Nanobody recognition of a PASTA domain from Streptomyces seoulensis

The surface covered by the nanobody centres on a short β-strand that carries an exposed glutamate. Around it lie the end of a helix, a turn rich in glycine and proline, and neighbouring loops that offer small nonpolar patches and an aspartate. This surface belongs to a PASTA domain-containing protein from Streptomyces seoulensis, and the sequence used may represent just one of its domains.

Target: MDLIGGNAGRAVEQLGPGTEVTLKDVSGKGRSVGDPVEWKVCETRPGPNRQITGYPVVLGVVRVAESCG

Starting nanobody: QVQLQESGGGLVQPGGSLRLSCAASGLSVSSYPMGWFRQAPGKEREFVAMISGRTEYTDYADSVKGRFTISRDNGKNTVYLQMDSLKPEDTAVYYCAAAKYPRILGVDPSQYGSWGQGTQVTVSS

Co-folded model of the target and the binder:
Amino acid sequence: MDLIGGNAGRAVEQLGPGTEVTLKDVSGKGRSVGDPVEWKVCETRPGPNRQITGYPVVLGVVRVAESCG
Amino acid sequence: QVQLQESGGGLVQPGGSLRLSCAASGLSVSSYPMGWFRQAPGKEREFVAMISGRTEYTDYADSVKGRFTISRDNGKNTVYLQMDSLKPEDTAVYYCAAAKYPRILGVDPSQYGSWGQGTQVTVSS
């Protein structure tokens, strides 16, 4: 599935109930990512492991109104 | 109604140990990431440790790595913070917190929606 450019809250739902996620502000502004619906996915750590063994998927995000850089 | 109740704080000498407990009701510690945060007077609340509700994934602030250990007992619905080699800089009110979202692991207070009232830890000679 292609999550880039989409809302981060929806991306977490699309990854399915077995997948844990961390959210990281990739704008360079060092902001805290609180509510995922206010953020947009710019990058993902490649390849969520199909045999998930407890490592989280990393979503690189910016605010929904910002451009992925 | 989610309630988090911390206990185990107190006064201890440098180099000593304490074990904090966080008894939860209204949510399962096996479903939500749980965290410990601390706040010293005049400072913002800072991250100490977190544990995933669903896996054994943990994370720690650099200042406590190797000295503090977070764990949970799902049967007692309780999260623990074992604090060893305590330093005066660890003096703070320690808060237990539950994440807002069951699958979002985080180290920032804004990612946590339920909080205990805190327990004081004082490390002094």

Residues are numbered sequentially along each chain, without an antibody numbering scheme. All structures and effects on binding described here come from computational prediction, and none has been measured.

The starting nanobody approaches the target with CDR2 (S52, R54, T55 and Y57) and CDR3 (Y101, R103, I104, L105, D108 and Q111). Each variant is built on and compared with the baseline, the best design up to that point. All edits are made in the nanobody.

1. S52→K/L105→V is predicted to diminish binding sharply. In the baseline, S52 hydrogen-bonds to target E20, while L105 rests against target E20 and P56 and pairs its backbone with target V21. Lysine could in principle complement the glutamate, but it is much longer than serine, and valine has less reach than leucine. The variant cannot be placed reliably on the target, and the loss cannot be assigned to either edit.

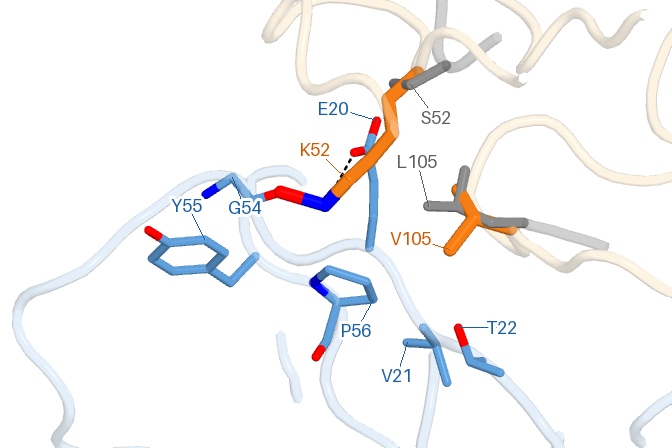
L105→V and S52→K are shown near target E20, V21, T22 and P56, with old side chains in gray, new ones in orange and target residues in blue. Throughout, dashed lines are the polar contacts of just the one model drawn; the text follows the consensus of the predictions, so the two can differ.

2. P102→R/L105→H/Q111→M is predicted to bind worse. Nanobody P102 only grazes target E20, but as a proline it probably restrains CDR3. Histidine puts a polar ring in place of the leucine beside target P56, and methionine cannot reproduce the hydrogen bond from Q111 to the backbone of target V33. Any of these might contribute, since the new contacts remain unresolved.

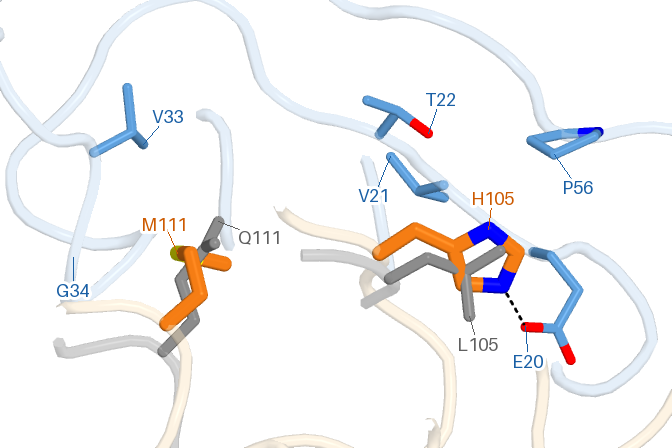
L105→H and Q111→M are shown with target E20, V21, V33, G34 and P56.

3. L105→D/D108→G gives a large predicted loss. Aspartate would bring a negative charge next to target E20, where leucine supplied a nonpolar surface. Glycine removes the side chain with which D108 touches and hydrogen-bonds to target S32. Repulsion and a missing polar contact are both plausible causes, although no dependable structure emerges to confirm them.

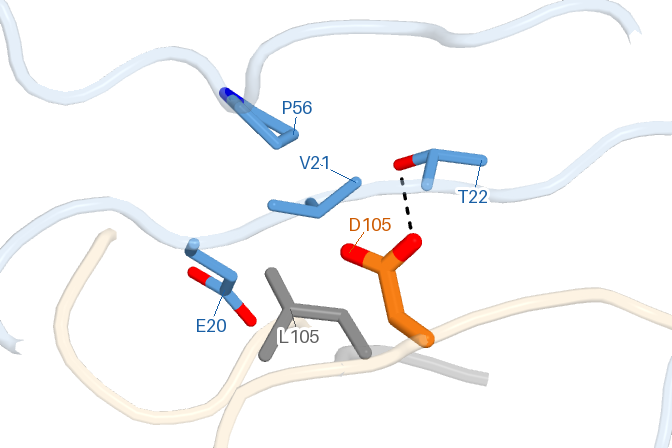
L105→D is shown beside target E20, V21, T22 and P56.

4. Y101→F is predicted to be tolerated, leaving binding about the same. The tyrosine hydrogen-bonds to target D35 and lies against target P36. Phenylalanine gives up the hydrogen bond but keeps its ring against both residues, and nanobody I104 gains a contact with target V12. The hydroxyl therefore appears dispensable. With no gain, the starting design remains the baseline.

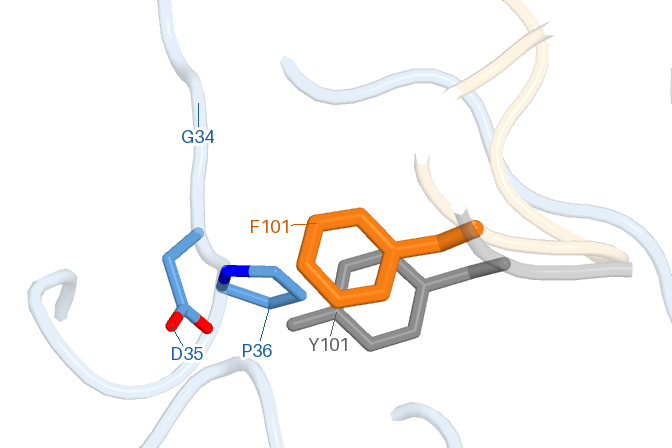
Y101→F is shown with target G34, D35 and P36.

5. L105→F is predicted to destabilize the complex severely. The leucine's contacts with target E20, V21 and P56 give way to an uncertain binding mode. As the only edit, it shows that hydrophobicity alone is insufficient here. A rigid ring may fit poorly beside the paired backbones, and the earlier variants at this position are also consistent with a need for leucine's particular shape.

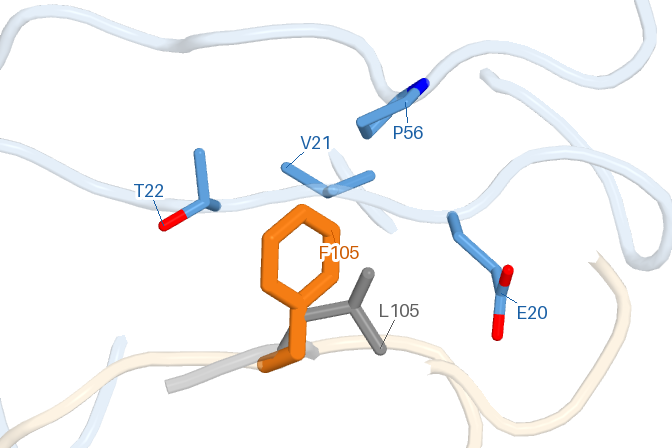
L105→F is shown next to target E20, V21, T22 and P56.

6. Y57→F/R103→Y is predicted to be highly damaging. Nanobody Y57 leans on target P56, a contact that phenylalanine could plausibly keep. R103 hydrogen-bonds to the backbone of target V12, G16 and T19, lies along V12 and P17, and pairs its own backbone with V21. Tyrosine cannot imitate the spread of donors on arginine, making it the likelier cause, but the edits are not separated and the variant's orientation is uncertain.

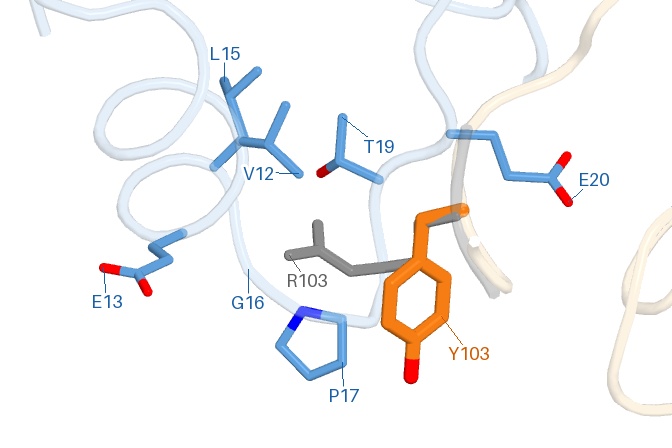
R103→Y is shown among target V12, L15, G16, P17, T19 and E20.

7. S52→T/Y57→F/Y101→R is predicted to bind much worse. Threonine retains a hydroxyl for target E20 but adds a methyl group, phenylalanine retains a ring for target P56, and arginine offers a charge to target D35 in place of an aromatic ring. Each exchange looks chemically reasonable, yet together they yield no trustworthy complex, and the contacts do not reveal why.

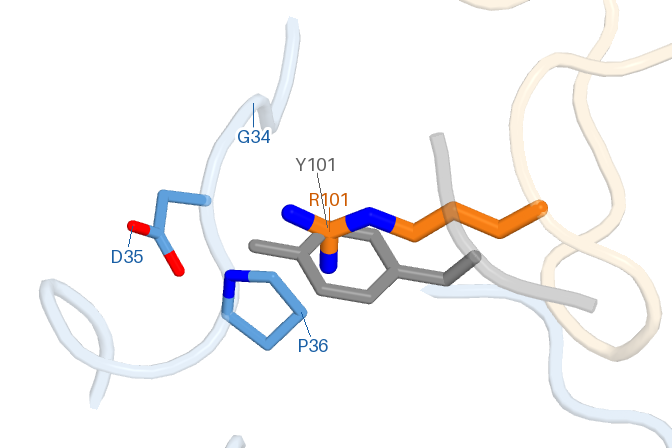
Y101→R is shown beside target G34, D35 and P36.

8. With S52→Y alone, the predicted loss is large. Both side chains have a hydroxyl, but tyrosine holds it much farther from the backbone than the serine that bonds to target E20. The new placement is unreliable, so crowding is only an inference. Together with the lysine and threonine variants, the result suggests little room for anything larger than serine.

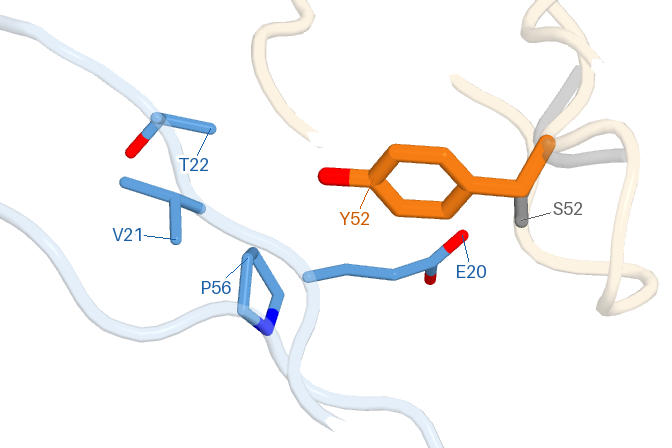
S52→Y is shown near target E20, V21, T22 and P56, with the variant superimposed on the baseline's pose.

9. Y101→P/R103→V/I104→S is predicted to diminish binding greatly. The edits remove the ring beside target P36, the arginine that reaches the backbone around target G16, and the isoleucine that sits against target L23 and P36. Proline also constrains the loop. No convincing arrangement is found, and with so much of CDR3 altered the individual effects are unknown.

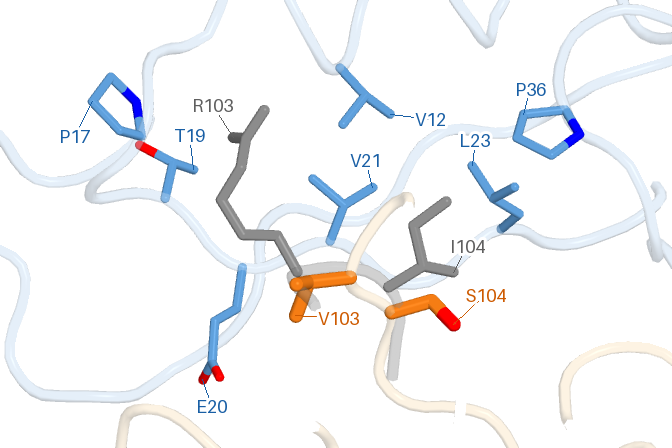
R103→V and I104→S are shown with target V12, P17, T19, V21, L23 and P36, with the variant overlaid on the baseline's pose.

10. R54→K/I104→M/Q111→A is predicted to destabilize the complex strongly. Nanobody R54 hydrogen-bonds to the backbone of target P17, which the shorter lysine may reach less well. Methionine is a more flexible partner than isoleucine for target L23 and P36, and alanine cannot make the side-chain bond to target V33. The modelled complex is too uncertain to distinguish these explanations.

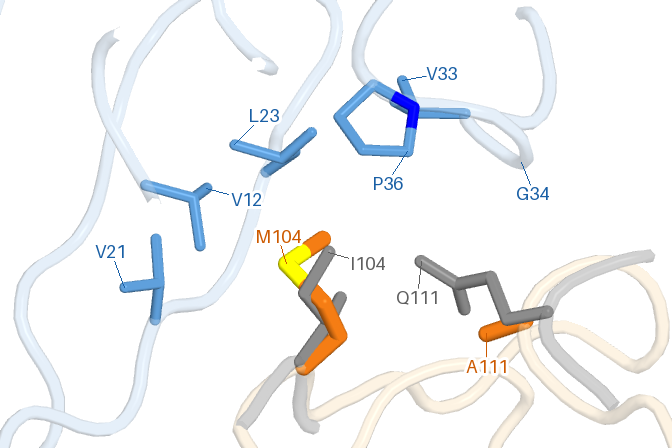
I104→M and Q111→A are shown with target V12, L23, V33, G34 and P36.

11. Y57→V/I104→L brings a predicted loss. Valine offers target P56 less surface than the tyrosine ring does, while leucine moves the branch point of the side chain facing target L23 and P36. Both replacements are nonpolar, so shape may matter at one or both sites, although their new contacts cannot be established.

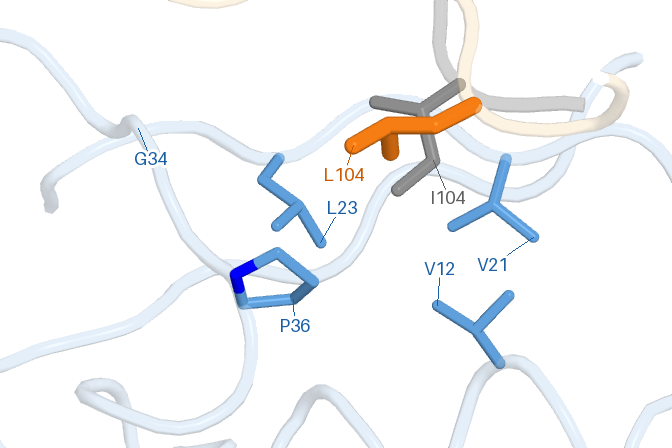
I104→L is shown among target V12, V21, L23 and P36.

12. S52→D/R103→S is predicted to be damaging. Aspartate replaces a hydrogen-bond donor to target E20 with a like charge, and serine is too short to span the target backbone sites that R103 reaches. Either could account for the result, and the variant settles into no well-defined position.

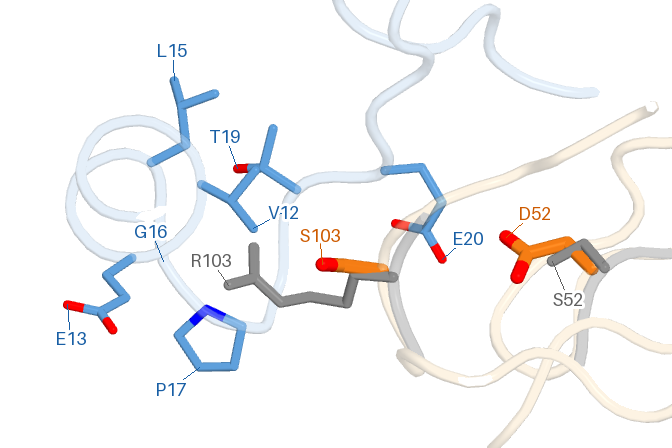
R103→S and S52→D are shown with target V12, G16, P17, T19 and E20.

13. R54→I/S110→G is predicted to boost binding. The arginine's hydrogen bond to target P17 disappears, but I54 lies against target E20 and hydrogen-bonds to it through the nanobody backbone. Position 110 stays peripheral: serine brushes target S32, V33 and G34, and glycine only S32. A closer fit around the glutamate is a plausible explanation, though a more flexible CDR3 may also contribute. Both edits enter the baseline.

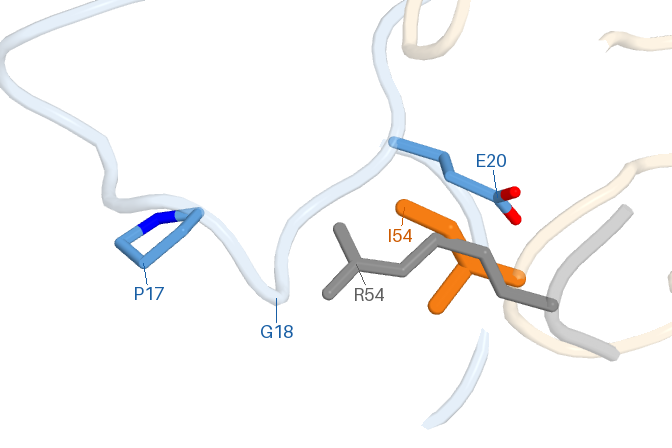
R54→I is shown beside target P17, G18 and E20.

14. R103→G is predicted to diminish binding. Backbone pairing with target V21 survives, but the side-chain contacts with target V12, G16, P17 and T19 vanish, and nanobody I54 loses its hydrogen bond to target E20. Nanobody K100 gains a salt bridge to target D35, while Y101 and P102 meet target V12 and P17, respectively. These additions apparently fail to make up for the arginine.

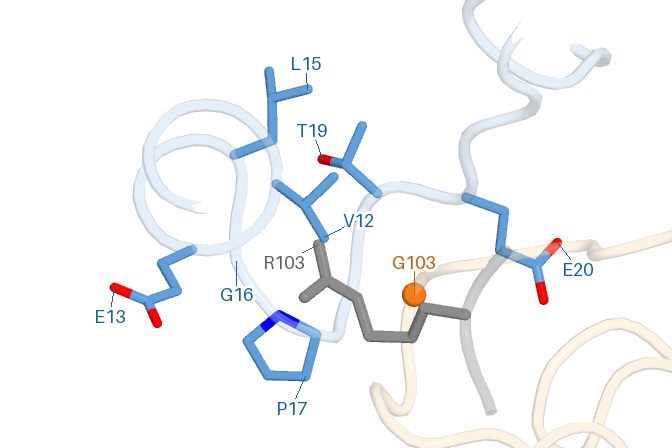
R103→G is shown with target V12, L15, G16, P17, T19 and E20.

15. R103→F is predicted to bind far worse. Phenylalanine has no side-chain donors for the backbone of target V12, G16 and T19 and, unlike glycine, leaves no credible bound structure. Every replacement of R103 removes the guanidinium group, and the greater loss here suggests that a bulky ring also obstructs the site.

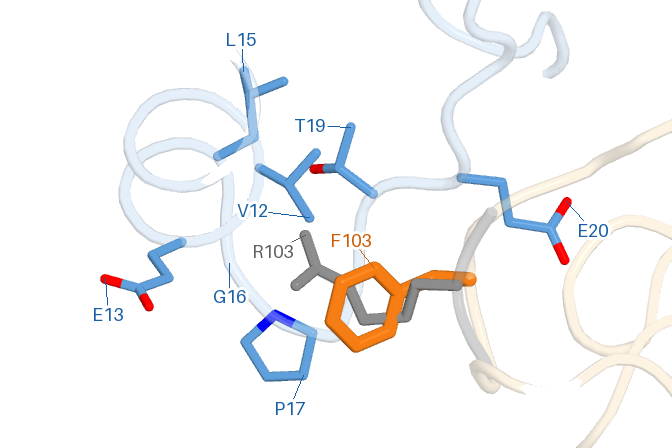
R103→F is shown among target V12, L15, G16, P17, T19 and E20.

16. T55→I is predicted to be advantageous. Threonine hydrogen-bonds to target E20, whereas isoleucine bonds to it through the backbone and adds side-chain contact with target E20, G54, Y55 and P56. Nanobody R103 also comes to lie against E20. Isoleucine keeps threonine's β-branching and seems to cover a neighbouring nonpolar patch without depriving the glutamate of a partner. The edit is carried forward.

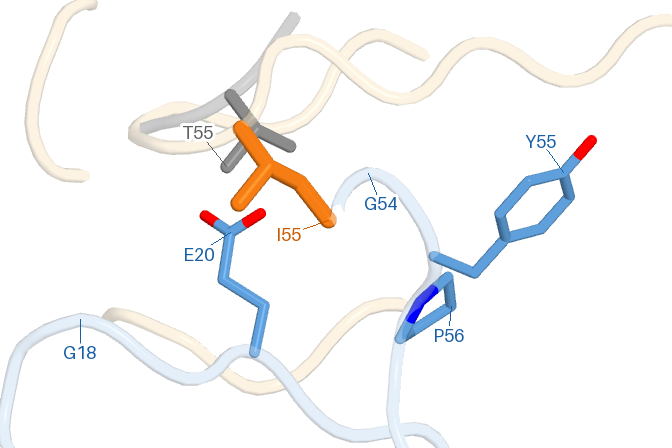
T55→I is shown with target G18, E20, G54, Y55 and P56.

17. S31→I/K100→R/Y101→F yields a predicted gain. Neither S31, in CDR1, nor K100 has a steady target contact beforehand, and their replacements make only glancing ones, I31 with target E20 and R100 with target G34 and D35. F101 loses the hydrogen bond to target D35 but stays against D35 and P36. Y101→F alone had no clear effect on the starting design, and these contacts do not explain the gain. All three edits join the baseline.

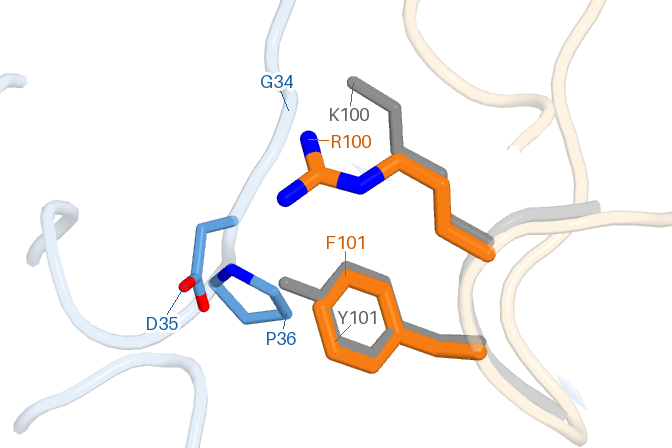
Y101→F and K100→R are shown near target G34, D35 and P36.

18. F101→R is predicted to destabilize the complex. Phenylalanine rests against target D35 and P36, and arginine keeps the contact with P36 while forming a salt bridge to D35. The charge pair may be worth little on a solvent-exposed surface, or the flexible chain may cover the proline less well than a ring. Phenylalanine is retained.

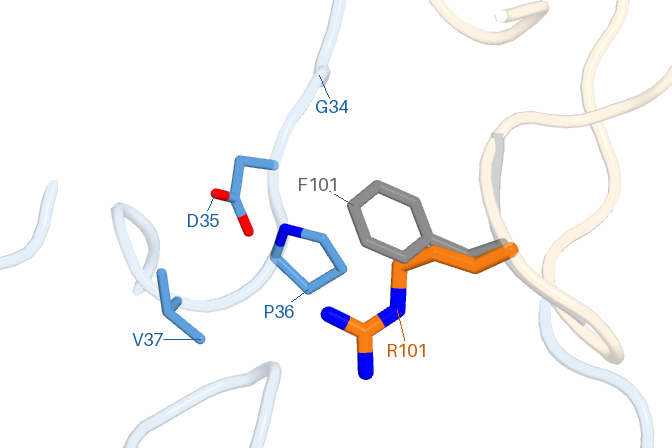
F101→R is shown beside target G34, D35, P36 and V37.

19. G53→D/R100→L/D108→N is predicted to bind worse. Nanobody G53 hydrogen-bonds through its backbone to target E20, but D53 only skims that residue, and I54 loses its bond to E20 as well. L100 keeps a marginal contact with target G34, while N108 loses the hydrogen bond to target S32 and scarcely meets it. Charge repulsion at E20 and a looser hold on S32 are both plausible, and neither is isolated.

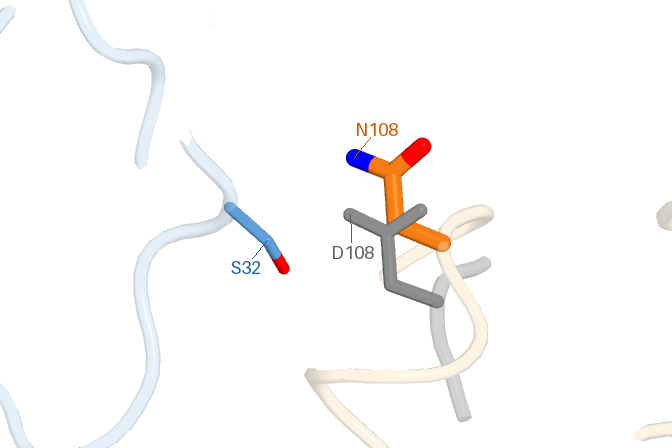
D108→N is shown next to target S32.

The best design overall is variant 17, which carries S31→I/R54→I/T55→I/K100→R/Y101→F/S110→G. It is predicted to bind far better than the starting nanobody, although confidence in its modelled interface is only moderate.

Final nanobody: QVQLQESGGGLVQPGGSLRLSCAASGLSVSIYPMGWFRQAPGKEREFVAMISGIIEYTDYADSVKGRFTISRDNGKNTVYLQMDSLKPEDTAVYYCAAARFPRILGVDPGQYGSWGQGTQVTVSS

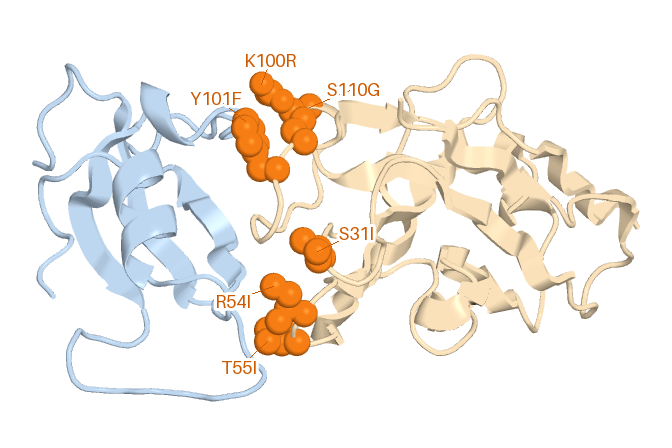
The whole final complex is shown with the target in pale blue, the nanobody in pale orange and the side chains that differ from the start as orange spheres.

The predictions favor a binder that surrounds target E20 with hydrogen-bond donors and nonpolar surface. In CDR2, this means a small serine at 52, glycine at 53 and isoleucines at 54 and 55, with the backbone supplying much of the bonding. The evidence for isoleucine is most direct at 55, where it also reaches target G54, Y55 and P56. Nanobody Y57 covers the same patch.

In CDR3, the predictions favor arginine at 103 to engage the backbone of target V12, G16 and T19, and leucine at 105 to lie against target E20 and P56. Both pair their backbones with target V21. Position 101 suits an aromatic ring beside target P36, with no need for a hydroxyl. I104 against target L23 and P36, D108 at target S32 and Q111 at target V33 appear worth keeping, although they are only ever edited in combination.

The clearest changes to avoid are aromatic rings at 52, 103 or 105, removal of the arginine at 103, and exchange of the ring at 101 for arginine, even with the salt bridge it brings. Acidic side chains near target E20 are also suspect, since every variant that introduces one is predicted to bind worse.